Student: What is the target?

Tutor: It is bS6, a protein of the small ribosomal subunit, from Spirochaetota. The site is a face of its beta sheet and a neighboring loop, with hydrophobic side chains flanked by charged ones.

Student: The target sequence is: MTKYEMMIVFDEDELAFDQCKEFLYTTLKNSDVKITEEKDMGMKDLAYEINRKKRGHYYLLNIEADSKKLLDVQKLFKISKCVLRYINLNAEE

The starting design, an 89-residue minibinder, is: MEEEKKELLRYEVEDKVRKLDFEIIIYEKGGRYRLYVAVFDKKKKLLKEKSYRSKTKNILEVLEFAFGKLDLSKKQFDEALEKLIKALQ

Modelled complex:
């Protein structure tokens, strides 16, 4: 189990925010990812545009996960309509 | 640290609304990008700091993470990105 911080940018135009969160929680649960902290950063202007969109909903998670299972999560994020971008960094103490 | 690090960005920014100062350092060590973020109050007291390692080869992702984590504006991201690009040339 490795500690990561995951930042997800949701596209609320495709699915409502609560549907996007449900997808996130289900996907993480199915891969045995433990959420230790989460913070809703809210809607903000994107650092750079994605698919002609200028805004997205930023959501930050502290997680503990097996690195191999986290790869499966990332594959699902890539094909999801509600995830514009995701970034995982290893957290150092 | 045992390996030599190469600093790529050192960016400081004031947030007058939240009354905080932020510091972002991106450097390369051991073939990986590293990120350090720090938050200070107006009296320059360190409130929080955190370090990260990244497997990405895309340094923009590292900078965007800092942008999201510290809730920075697009203008601040663009300013930091300009400094980062100059350092890479």

How do they meet?

Tutor: The binder's fourth strand pairs with the target's backbone at Asn90 and Glu92, while its first helix lies across the sheet. All structures and binding effects here are computed, not observed. Each mutant is compared with the reference, the best design so far.

Student: In the binder's first helix, Phe67 rests on the target's Lys44, Ala47 and Tyr58, and Lys69 forms a salt bridge with its Glu5. Would leucine in place of Phe67 and isoleucine in place of Lys69 make the binder better?

Tutor: Probably not; it looks unchanged. Leu67 has no steady contact, and Ile69 shifts to the target's Leu60. That hydrophobic packing may offset the losses.

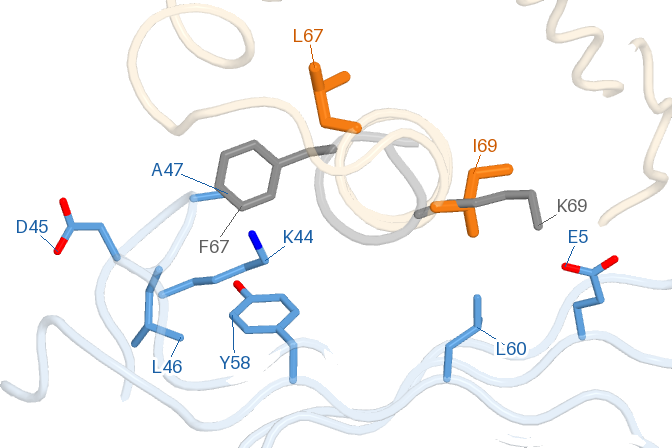
Leucine at 67 and isoleucine at 69 near the target's Glu5, Tyr58 and Leu60, with old side chains gray, new ones orange and target residues blue. Throughout, dashed lines are the polar contacts of just the one model drawn; the text goes by what most predictions agree on, which may be fewer bonds.

Student: The binder's Tyr52, in the fourth strand, hydrogen-bonds to the target's Glu5 and packs against it, Leu89, Asn90 and Ala91. Assume glutamate in place of Tyr52 and lysine in place of Phe67. Is binding predicted to drop?

Tutor: Yes, sharply, and no reliable pose emerges. Two aromatic rings give way to charges, and Glu52 might repel the target's Glu5, but their effects cannot be separated.

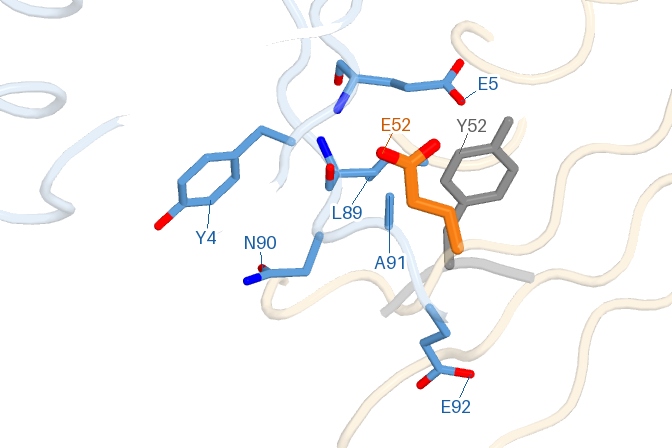
Glutamate at 52, laid onto the reference pose, near the target's Glu5 and Leu89.

Student: The binder's Ser51 lies against the target's Glu92, pairing backbone to backbone, and its helical Glu61 touches the target's Ile87. Tell me whether arginine in place of Ser51 and aspartate in place of Glu61 improve affinity.

Tutor: Yes, predicted affinity improves, and this mutant becomes the reference. Arg51 keeps the backbone bond, Asp61 adds a salt bridge to the target's Arg85, and the binder's Glu64 gains a hydrogen bond to the target's Tyr48. These polar links may help, though neither substitution can claim the credit alone.

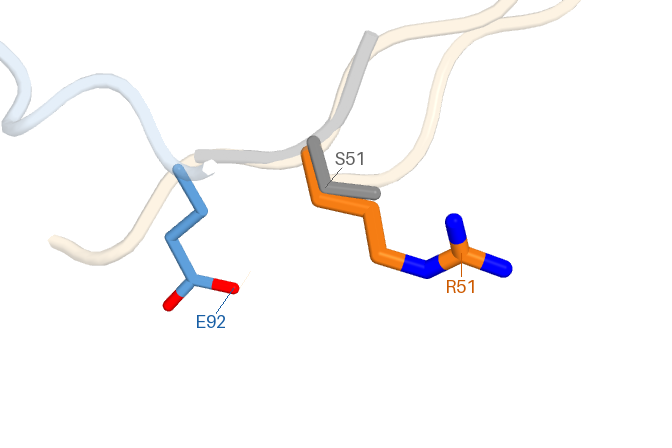
Arginine at 51 beside the target's Glu92.

Student: If tyrosine in place of Lys69, which bridges to the target's Glu5, were adopted, would it be worth keeping?

Tutor: Not especially; predicted binding barely changes, so lysine stays. Tyr69 settles against the target's Leu60, apparently an even trade for the salt bridge.

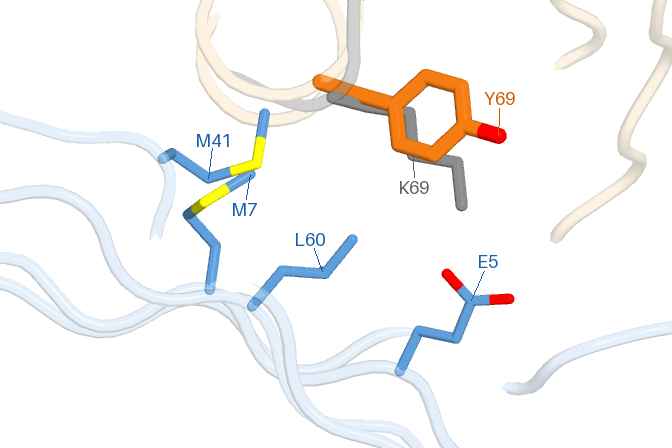
Tyrosine at 69 near the target's Glu5, Met7, Met41 and Leu60.

Student: Ala87, in the binder's second helix, has no steady target contact. Is the mutant with lysine in place of Ala87 better, worse or the same as the reference?

Tutor: The same, by prediction. Lysine finds no partner either, which probably explains it.

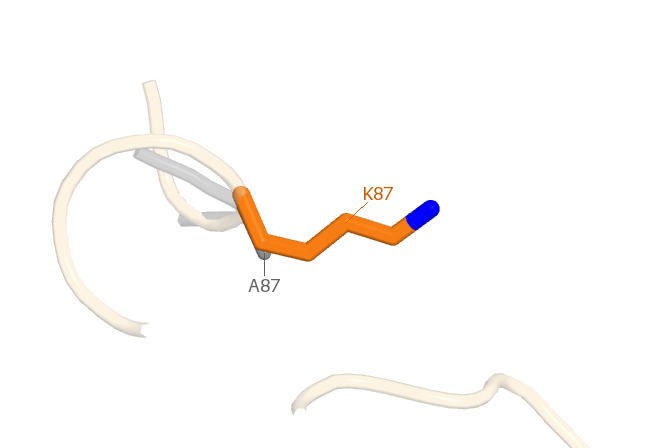
Lysine at 87, with no target residue close enough to draw.

Student: Would tryptophan in place of Phe67, which rests on the target's Lys44, Ala47 and Tyr58, make the binder better?

Tutor: Probably, yes, and this is the new reference. Trp67 packs on the target's Leu46, Ala47 and Tyr58. Its broader ring seems to cover more of the loop's hydrophobic surface.

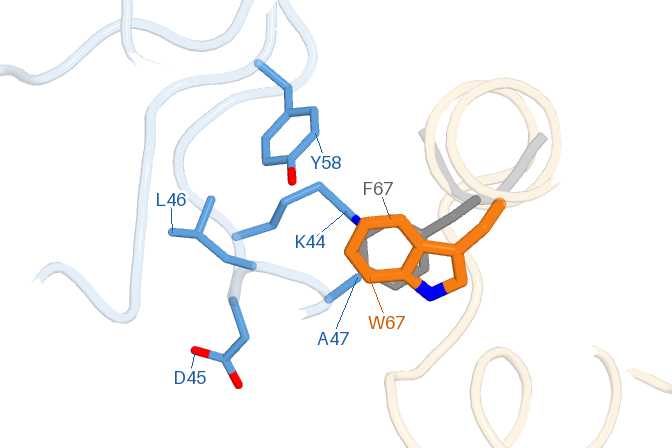
Tryptophan at 67 beside the target's Leu46, Ala47 and Tyr58.

Student: Assume valine in place of Tyr52, which hydrogen-bonds to the target's Glu5 and lies along Leu89 to Ala91. Is binding predicted to drop?

Tutor: Yes, steeply. Val52 reaches only the target's Leu89, and the binder's Arg53 loses its salt bridge to the target's Glu92. Tyrosine's broad ring and hydroxyl likely anchor this strand together.

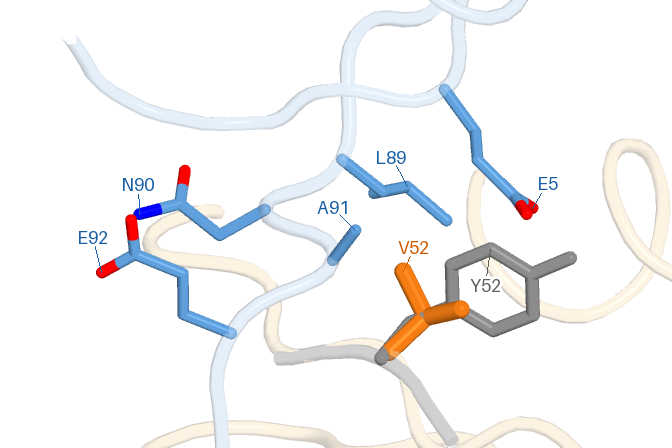
Valine at 52 near the target's Glu5 and Leu89.

Student: The binder's helical Glu64 bridges to the target's Arg85, hydrogen-bonds to Tyr48 and touches Ile87, while Lys69 pairs with the target's Glu5. Do phenylalanine in place of Glu64 and leucine in place of Lys69 improve affinity?

Tutor: No, predicted affinity drops greatly. Phe64 packs on the target's Ala47, Tyr48 and Arg85 without the polar bonds, and Leu69 only grazes the sheet. Since position 69 tolerates other uncharged residues, I suspect position 64.

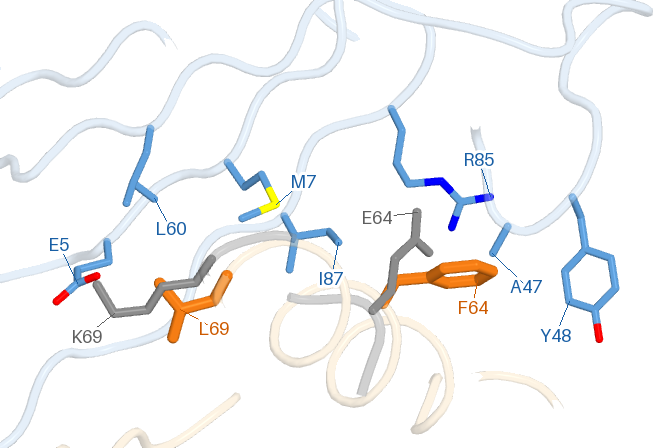
Phenylalanine at 64 and leucine at 69 near the target's Glu5, Tyr48 and Arg85.

Student: The binder's Asp61 pairs with the target's Arg85, and Phe65, on the same helix, sits among the target's Glu5, Met7, Leu60, Ile87 and Leu89. Would serine in place of Asp61 and methionine in place of Phe65 be worth keeping?

Tutor: No, predicted binding declines severely, and the complex cannot be modelled with confidence. Serine lacks the charge, and flexible methionine may fill the hydrophobic patch poorly. Either could be responsible.

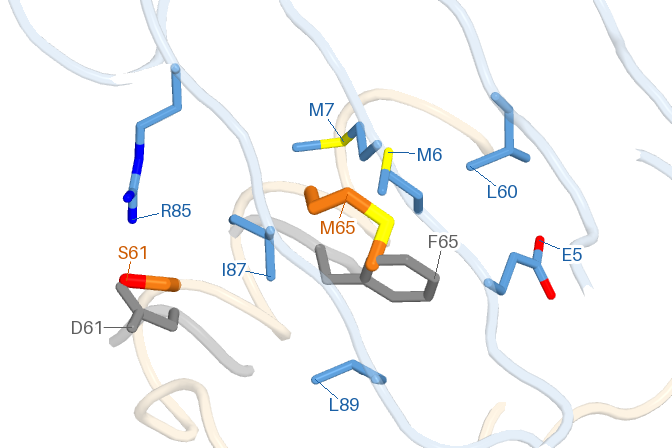
Methionine at 65 and serine at 61, laid onto the reference pose, near the target's Met7, Arg85 and Ile87.

Student: The binder's Arg51 has a backbone bond to the target's Glu92. Is lysine in place of Arg51 better, worse or the same?

Tutor: It is predicted to be the same, so arginine stays. The bond survives, presumably because it needs no particular side chain.

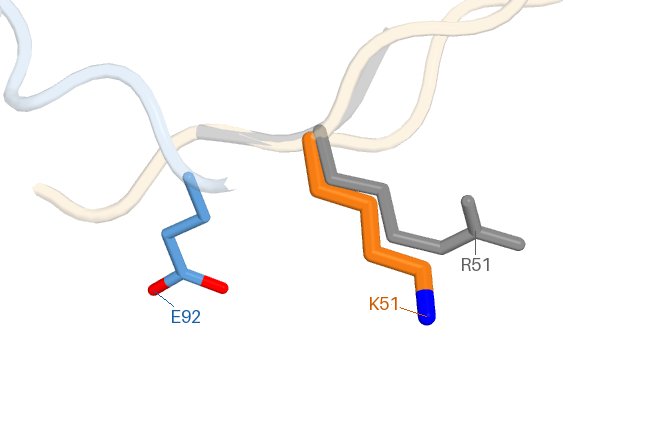
Lysine at 51 beside the target's Glu92.

Student: The binder's loop residue Asp71 touches the target's Met41 and bridges to Lys44, while Lys74, in the second helix, leans on the target's Ala47. Would asparagine in place of Asp71 and serine in place of Lys74 make the binder better?

Tutor: Probably not; it looks worse. Asn71 offers Lys44 only a hydrogen bond, and Ser74 just brushes the target's Asp45. Lost charge and lost reach could both contribute.

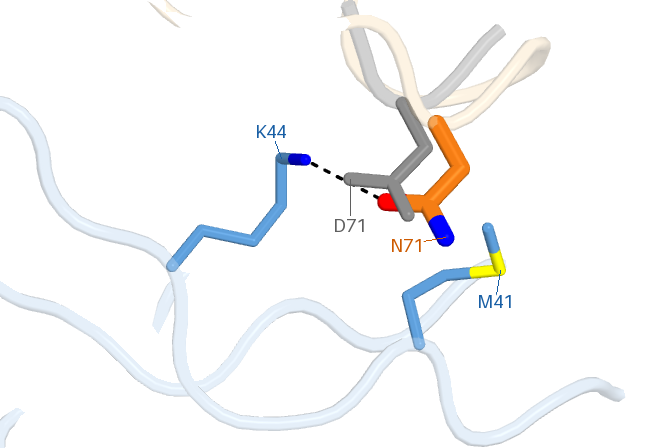
Asparagine at 71 near the target's Met41 and Lys44.

Student: The binder's Arg53 pairs with the backbone of the target's Asn90 and bridges to Glu92, and Phe65 covers the hydrophobic patch. Assume histidine in place of Arg53 and valine in place of Phe65. Is binding predicted to drop?

Tutor: Yes, by a lot. His53 keeps the backbone pairing but only hydrogen-bonds to Glu92. Val65 touches just the target's Ile87 and Leu89, and the binder's Trp67 slips off the loop. An underfilled patch is a plausible cause, though histidine may share the blame.

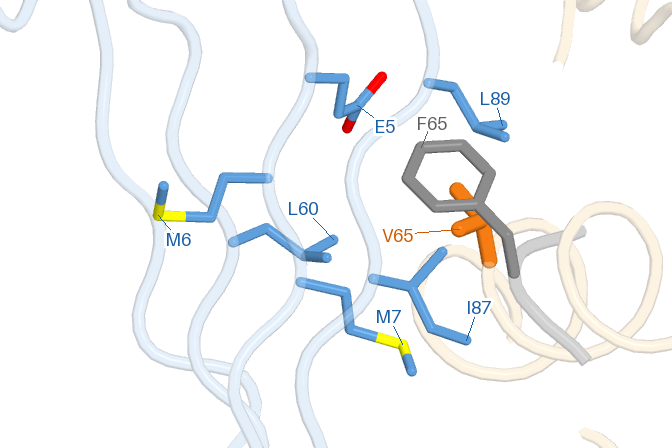
Valine at 65 near the target's Met7, Leu60, Ile87 and Leu89.

Student: Arg51 has its backbone bond to the target's Glu92, and Glu64 links the target's Tyr48 and Arg85. Tell me whether leucine in place of Arg51 and glutamine in place of Glu64 improve affinity.

Tutor: No, predicted affinity falls far. Leu51 keeps the backbone bond. Gln64 loses Tyr48 and only hydrogen-bonds to Arg85, and the binder's Trp67 again leaves the loop. The missing negative charge may matter, although leucine's part is unresolved.

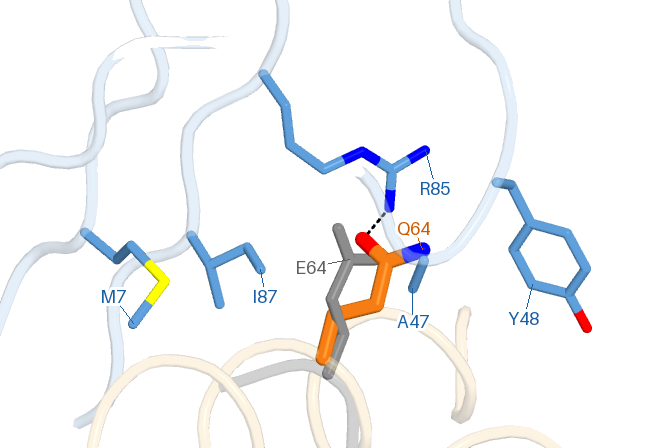
Glutamine at 64 near the target's Tyr48, Arg85 and Ile87.

Student: Arg34, in the binder's third strand, bridges to the target's Glu92, and Ile59, in its first helix, has no steady target contact. Would lysine in place of Arg34 and valine in place of Ile59 be worth keeping?

Tutor: Yes, predicted binding improves, making this the reference. Lys34 keeps the bridge and Val59 stays off the target, so the contacts do not explain the gain.

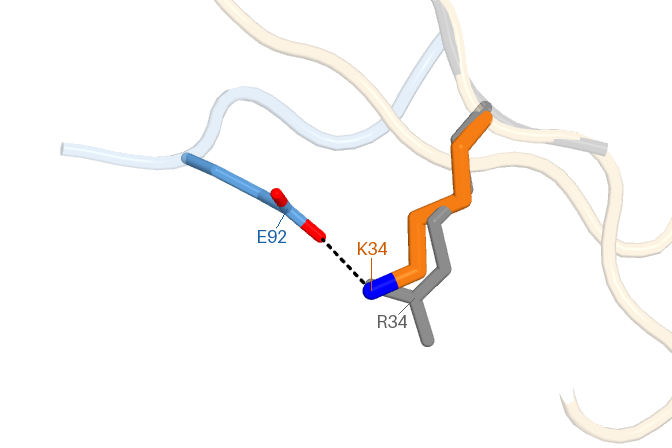
Lysine at 34 beside the target's Glu92.

Student: The binder's loop residue Leu72 now only skims the target's Lys44. Is phenylalanine in place of Leu72 better, worse or the same?

Tutor: Worse, by prediction. Phe72 makes no steady target contact, and so small a change at the interface leaves the cause unclear.

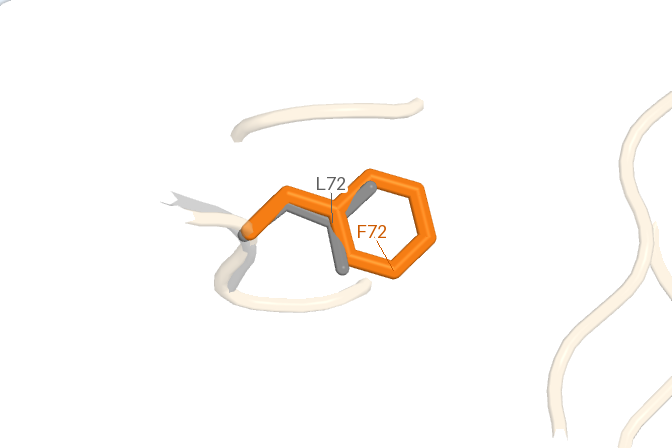
Phenylalanine at 72, with no target residue close enough to draw.

Student: The binder's Tyr52 and Lys69 both bond to the target's Glu5, and Tyr52 also packs on Leu89 and Asn90. Would methionine in place of Tyr52 and glutamate in place of Lys69 make the binder better?

Tutor: Probably not; it looks far worse, with no trustworthy pose. Methionine lacks the ring and hydroxyl, and Glu69 would bring a like charge near Glu5. Both could hurt.

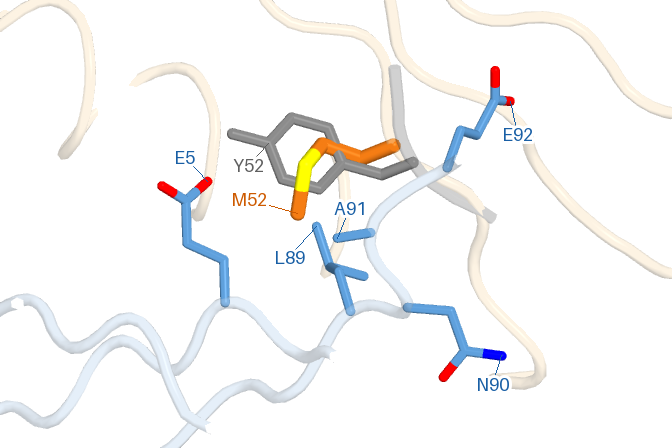
Methionine at 52 near the target's Glu5, Leu89 and Asn90.

Student: Assume aspartate in place of Glu64, which contacts the target's Tyr48, Arg85 and Ile87. Is binding predicted to drop?

Tutor: Yes, heavily. Asp64 keeps the Arg85 bridge and touches Ile87, but misses Tyr48, and the binder's Trp67 loses the target's Leu46. Charge alone seems insufficient: glutamate's extra carbon probably lets it reach both polar partners.

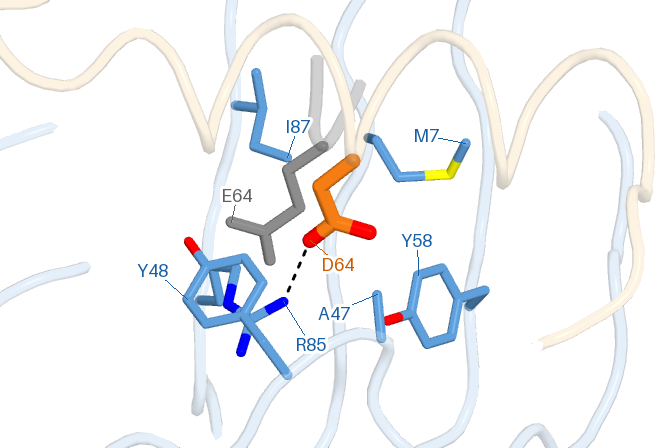
Aspartate at 64 near the target's Tyr48, Arg85 and Ile87.

Student: Asp61 and Glu64 both bridge to the target's Arg85, and Glu64 also holds Tyr48. Do threonine in place of Asp61 and phenylalanine in place of Glu64 improve affinity?

Tutor: No, predicted affinity drops. Thr61 rests on the target's Ile87, and Phe64 on its Ala47, Tyr48 and Arg85. Packing apparently cannot repay the lost polar bonds.

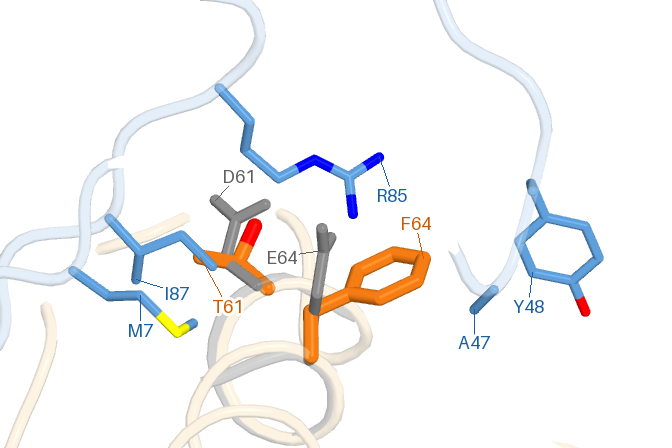
Phenylalanine at 64 and threonine at 61 near the target's Tyr48, Arg85 and Ile87.

Student: Which design is best overall?

Tutor: The reference carrying Lys34, Arg51, Val59, Asp61 and Trp67. It is predicted to bind far better than the start, with a confidently modelled interface.

Its sequence is: MEEEKKELLRYEVEDKVRKLDFEIIIYEKGGRYKLYVAVFDKKKKLLKEKRYRSKTKNVLDVLEFAWGKLDLSKKQFDEALEKLIKALQ

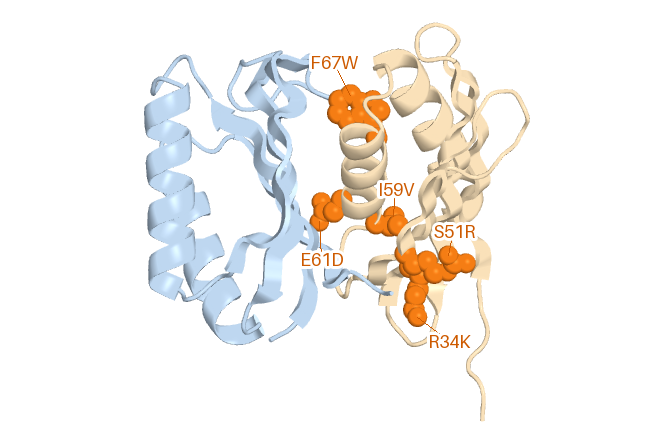
The whole final complex, target pale blue and binder pale orange, with side chains that differ from the start as orange spheres.

Student: What does this target want from a binder?

Tutor: The predictions favor a strand paired with the target's Asn90 and Glu92, carrying tyrosine at binder position 52 to cover the target's Leu89 and bond to Glu5. On the helix, they favor glutamate at 64 to span the target's Tyr48 and Arg85, and tryptophan at 67 against its loop. Phenylalanine at 65 suits the patch of the target's Met7, Leu60, Ile87 and Leu89, though that evidence comes from paired substitutions.

Around this core, the best model matches charges: the binder's Lys34 and Arg53 with the target's Glu92, Asp61 with Arg85, and Asp71 with Lys44. There is some freedom at binder positions 51, 69 and 87. The predictions argue against removing the ring at 52 or 65, shortening or neutralizing Glu64, putting phenylalanine at 72 and, more tentatively, placing acids near the target's Glu5.